Q: A tryptophan sits in one of the helices at this site on NinB, a protein from a viral metagenome, and a 73-residue minibinder is modelled against it.

The target sequence is: MKLIVRNQDDLTRFITLIKDRAIKPGKKYVAEFRQLSEKRTLDQNALFHLWCNVIEQETGQPADDVKEYIKQKFMLAVTKEIFDLDVPVWRTRDLNTVEFGVLLDNFKGWALDTLGIPLLTLEDKNFMEFYETYK

The starting binder is: QRIDFFDLEGGVPPFEDREERREFFRLRREATEAINRNPSLAPAAAEELRRIARSPEWREEFRRLIAEARALQ

What kind of evidence is there, and how does the binder sit?

A: All structures and effects here are computed, and none is measured by experiment. The binder lays an early loop against the target's Tyr69, Trp110 and Leu115, while its first helix runs past the target's Glu58 and Thr59.

Q: In that helix, Arg18 forms a salt bridge with the target's Glu58 and rests against Tyr134. What does R18S do?

A: It is expected to hurt, so Arg18 stays. The mutant cannot be placed on the target with confidence. Serine probably lacks both the reach and the charge to pair with Glu58.

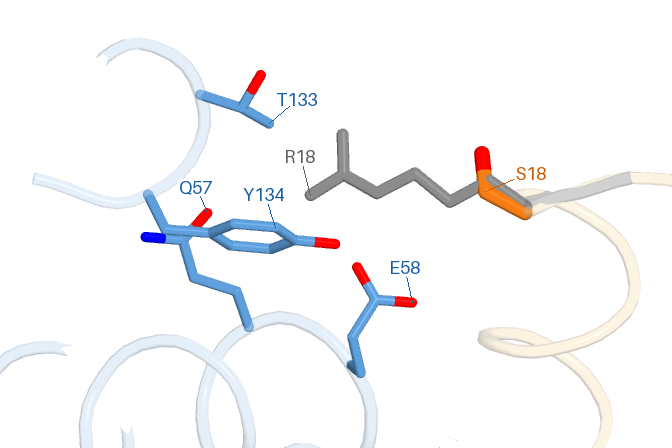
R18S overlaid on the earlier pose near Glu58 and Tyr134, with the old side chain gray, the new one orange and target residues blue. Dashes in these pictures mark polar contacts in a single prediction; the text goes by what most predictions agree on, which may be fewer bonds.

Q: The binder's Asp4, in the loop, only grazes the target's Tyr69. What about D4S?

A: It scores above the start and becomes the working design. Ser4 makes no lasting contact with the target, so the contacts don't explain the gain.

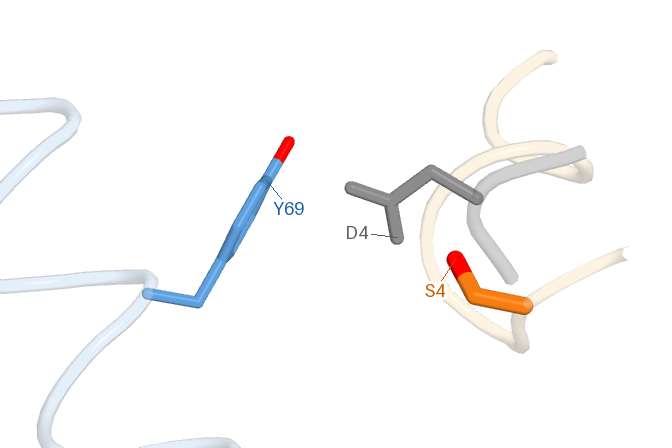
D4S beside the target's Tyr69.

Q: Helix residue Arg21 pairs with the target's Glu58 and leans on Ile117. How does R21D fare?

A: It badly underperforms the working design in silico, and no reliable pose emerges. Aspartate puts a negative charge where a positive one faced Glu58, likely turning attraction into repulsion.

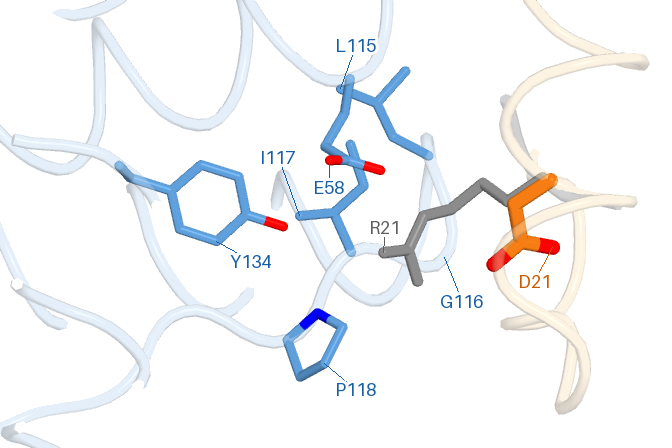
R21D overlaid on the earlier pose near the target's Glu58 and Ile117.

Q: Gly11 in the binder's loop brushes the target's Asp113 and Thr114. And G11A?

A: The modelled interaction gets much stronger, and G11A joins D4S in the working design. Ala11 itself only skims Thr114, but the binder's Gly10 gains a backbone-to-backbone hydrogen bond with that residue. Alanine is less flexible than glycine and may settle the loop into a shape that allows this bond.

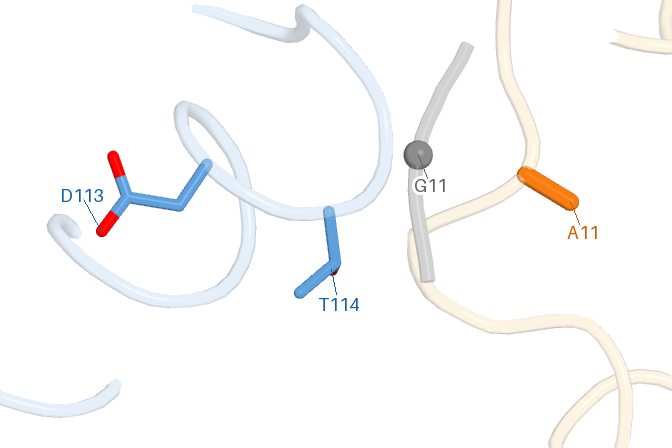
G11A next to the target's Asp113 and Thr114.

Q: Loop residue Phe6 nestles among the target's Gln61, Asp65, Val66, Tyr69 and Trp110. What happens with F6H?

A: It scores far below the working design. His6 keeps only a light touch on Tyr69, and the binder's Phe5 shifts from Thr59 to Trp110. The smaller, more polar ring probably fills this partly hydrophobic patch poorly.

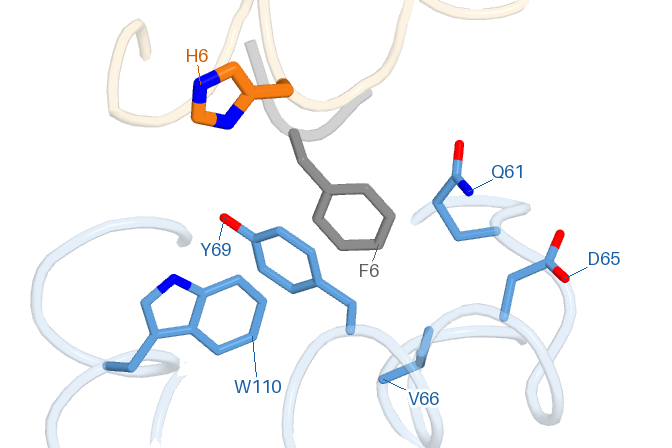
F6H among the target's Gln61, Asp65, Val66, Tyr69 and Trp110.

Q: Ile35, in the binder's first helix, has no regular contact with the target. Does I35P matter?

A: It is expected to hurt a great deal. Pro35 doesn't engage the target either, so the likely cause is internal: proline lacks the backbone hydrogen a helix needs and can kink it.

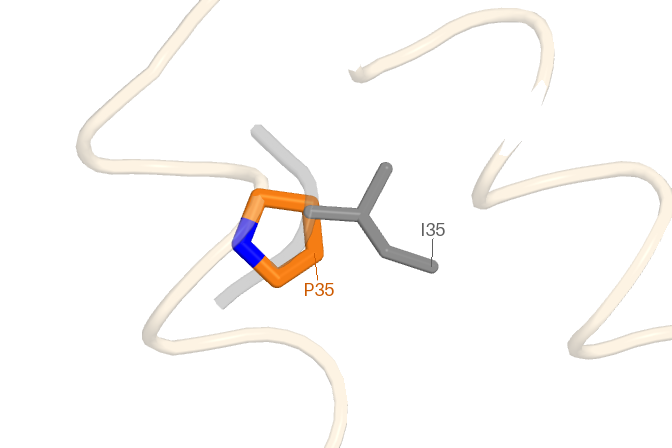
I35P, with no target residue close enough to draw.

Q: Arg29 in the same helix hydrogen-bonds to the backbone of the target's Thr59. What comes of R29N?

A: The modelled interaction gets weaker. Asn29 makes a hydrogen bond to the same backbone, so the contacts leave the drop unexplained. Arginine's length or charge may contribute something further.

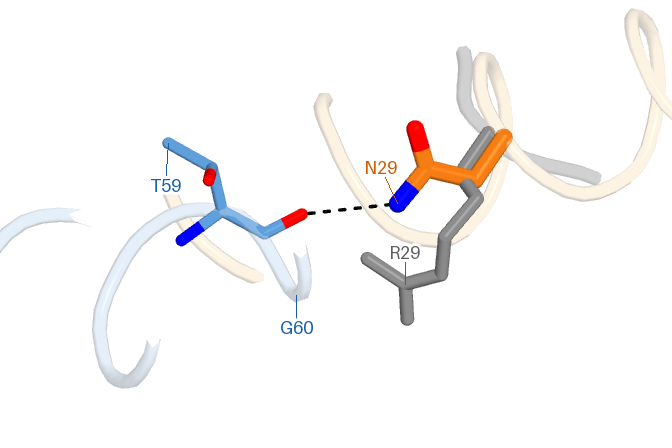
R29N near the target's Thr59 and Gly60.

Q: Phe62 lies in the binder's third helix, with no steady hold on the target. How about F62L?

A: It scores about level with the working design, which keeps Phe62. Leu62 also stays off the interface, and one hydrophobic residue apparently serves as well as the other.

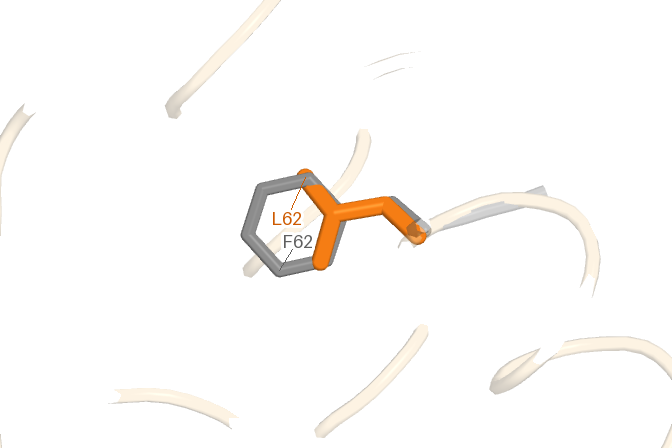
F62L, with no target residue within drawing range.

Q: Glu9 in the loop hydrogen-bonds to the target's Tyr69 and Trp110 and forms a salt bridge with Lys73. What does E9F do?

A: It underperforms by a wide margin in silico, and its placement on the target is uncertain. Phenylalanine cannot reproduce those polar bonds, and its bulk may also crowd the site.

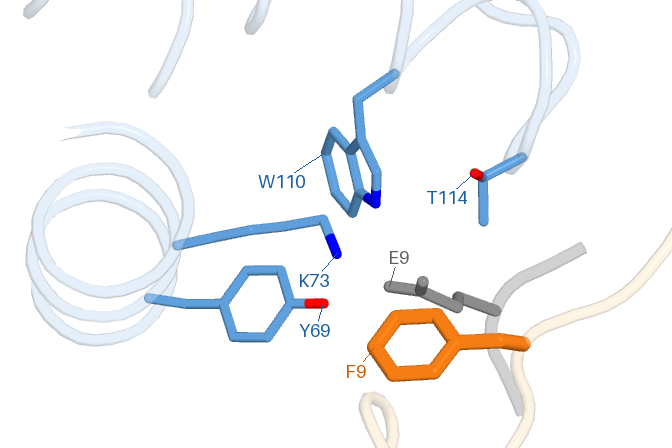
E9F near the target's Tyr69, Lys73, Trp110 and Thr114.

Q: Helix residue Arg22 lies against the target's Glu58, pairs with its charge and hydrogen-bonds to the backbone of Gln57. And R22Y?

A: The modelled interaction gets much weaker. Tyr22 rests on Glu58, Thr59 and Gly60 but makes neither polar link. The binder also loses hydrogen bonds from Glu9 to Trp110, Gly10 to Thr114 and Arg18 to Tyr134, which suggests that the change unsettles the wider interface.

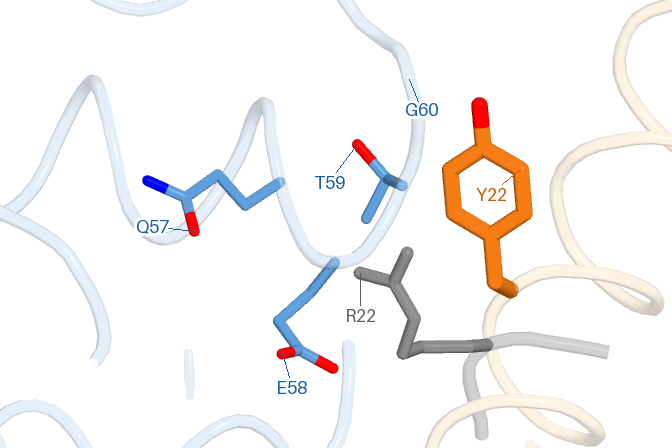
R22Y beside the target's Gln57, Glu58, Thr59 and Gly60.

Q: Back at the binder's Arg29, with its bond to the target's Thr59 backbone, what about R29W?

A: That design scores far below the working one. Trp29 gives up the bond and lies against Gln61. The binder's Phe6 loses Gln61 and Asp65, while Phe5 trades Thr59 for Trp110, so the large ring seems to displace the loop's aromatics.

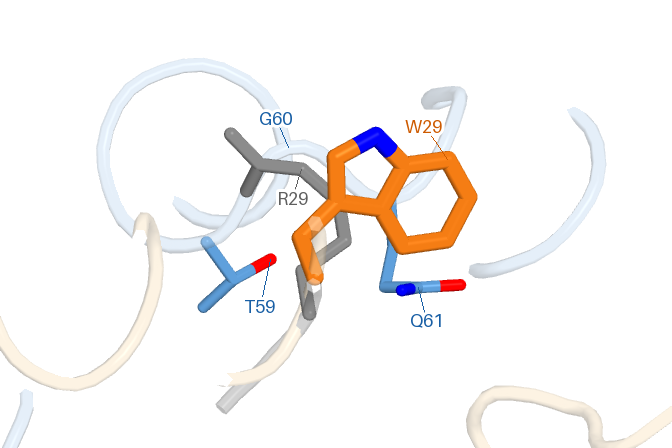
R29W near the target's Thr59, Gly60 and Gln61.

Q: Leu8 sits in the binder's loop without consistently touching the target. How does L8F fare?

A: It is expected to hurt considerably. Phe8 just reaches the target's Thr114, and neighboring Glu9 loses its bonds to Tyr69, Lys73 and Trp110. The bigger side chain may reshape the loop and pull Glu9 out of position.

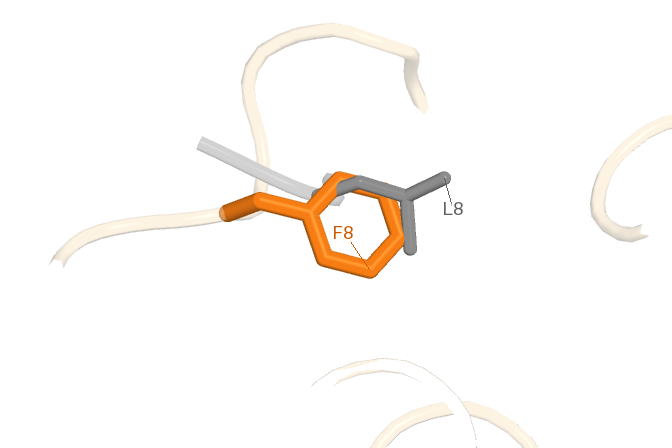
L8F, with no target residue near enough to show.

Q: What if E9A replaces the binder's Glu9, the partner of those same target residues?

A: It underperforms the working design in silico. Ala9 makes only glancing contact with Trp110 and Thr114. Since alanine adds no bulk, the missing polar bonds are the likely cost.

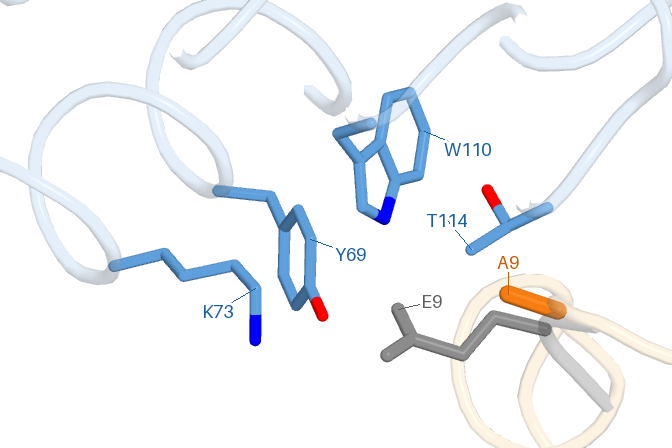
E9A near the target's Tyr69, Lys73, Trp110 and Thr114.

Q: Loop residue Phe5 presses against the target's Thr59, Gln61 and Leu115. What does F5H do?

A: The modelled interaction weakens sharply, leaving no trustworthy pose. Histidine is aromatic, but probably too polar or too small to cover Leu115 and its neighbors as phenylalanine does.

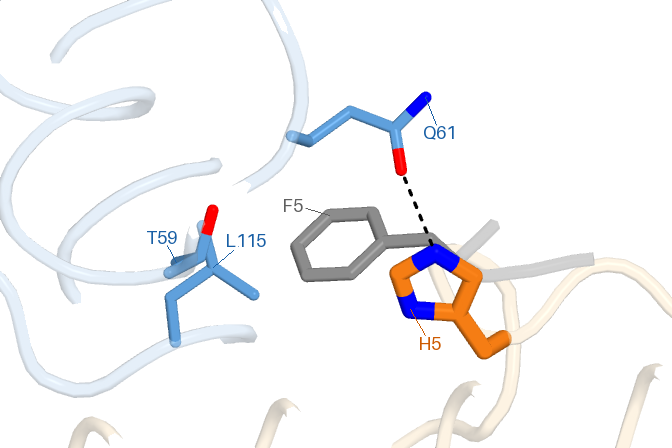
F5H beside the target's Thr59, Gln61 and Leu115.

Q: And F5K, at the same spot against Thr59, Gln61 and Leu115?

A: This also scores far below the working design, again without a dependable placement. Lysine brings a flexible chain and a charge. Together with histidine, it suggests that the position needs a broad nonpolar face.

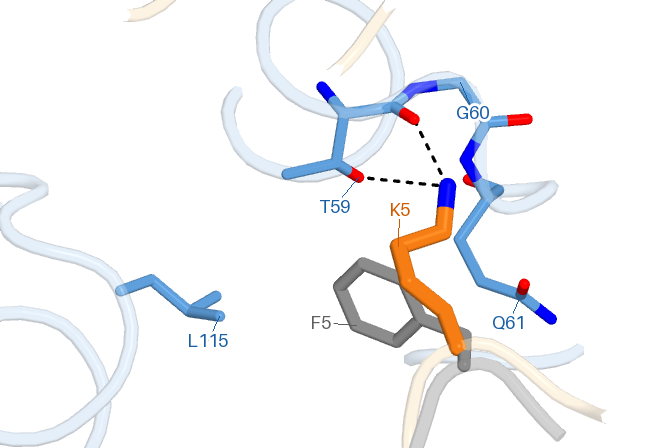
F5K near the target's Thr59, Gly60, Gln61 and Leu115.

Q: Returning to the binder's Phe6, among the target's Gln61, Asp65, Val66, Tyr69 and Trp110, what about F6Y?

A: It performs about equally in silico, so Phe6 stays. Tyr6 still lies against Gln61, Tyr69 and Trp110, and it hydrogen-bonds to Gln61 and the backbone of Asp65. Unlike histidine, it preserves the six-membered ring, which seems to be what counts. The new bonds may merely offset lost packing on Asp65 and Val66.

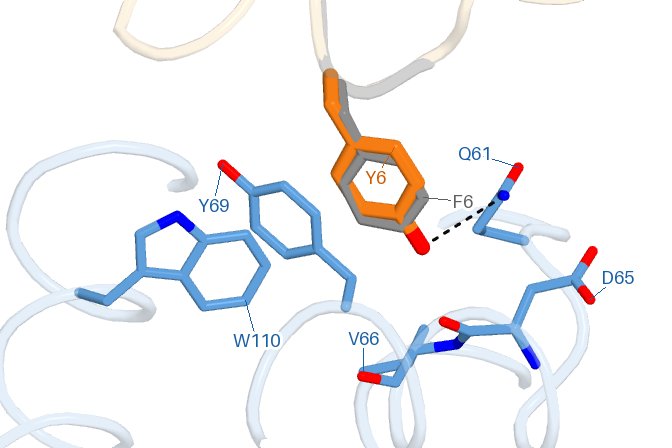
F6Y among the target's Gln61, Asp65, Val66, Tyr69 and Trp110.

Q: How does E9T do in place of the binder's Glu9, with its links to the target's Tyr69, Lys73 and Trp110?

A: It scores below the working design. Thr9 only brushes Trp110, Thr114 and Leu115. Though polar, threonine is short and uncharged, so it apparently cannot stand in for the carboxylate.

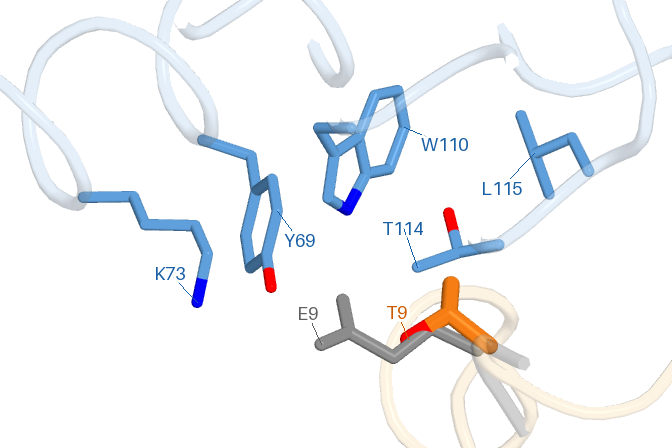
E9T near the target's Tyr69, Lys73, Trp110, Thr114 and Leu115.

Q: Which design comes out best overall?

A: The one carrying D4S and G11A. It scores far above the start, and its predicted interface is confident.

Its sequence is: QRISFFDLEGAVPPFEDREERREFFRLRREATEAINRNPSLAPAAAEELRRIARSPEWREEFRRLIAEARALQ

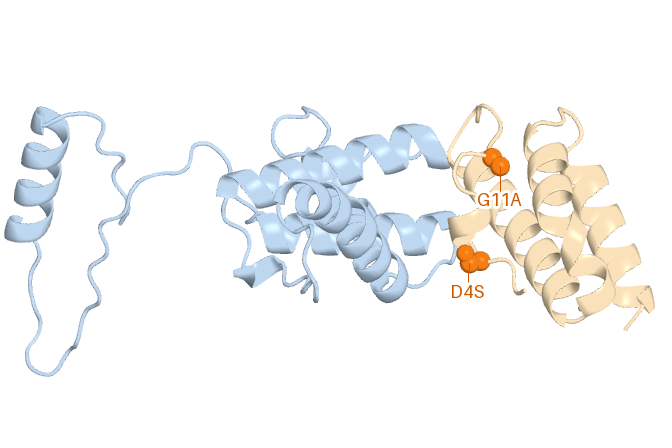
The final complex, with the target pale blue, the binder pale orange and the side chains that differ from the start as orange spheres.

Q: So what does this target want from a binder?

A: In the binder's loop, the predictions favor phenylalanine at position 5, against the target's Thr59 and Leu115, and phenylalanine or tyrosine at 6, against Tyr69 and Trp110. They favor glutamate at 9 for the target's Tyr69, Lys73 and Trp110, serine over aspartate at 4, and alanine at 11, which seems to help Gly10 bond to the target's Thr114.

In the first helix, they favor arginines at 18, 21 and 22 around the target's Glu58, and another at 29 for the Thr59 backbone. The binder's Val12 and Phe25 also cover the target's Leu115, though no mutation tests them.

The predictions disfavor histidine at 5 or 6, lysine at 5, a negative charge at 21, and uncharged replacements at 9 or 18. They also disfavor aromatic rings at 8, 22 or 29, and proline at 35 in the helix that carries the arginines.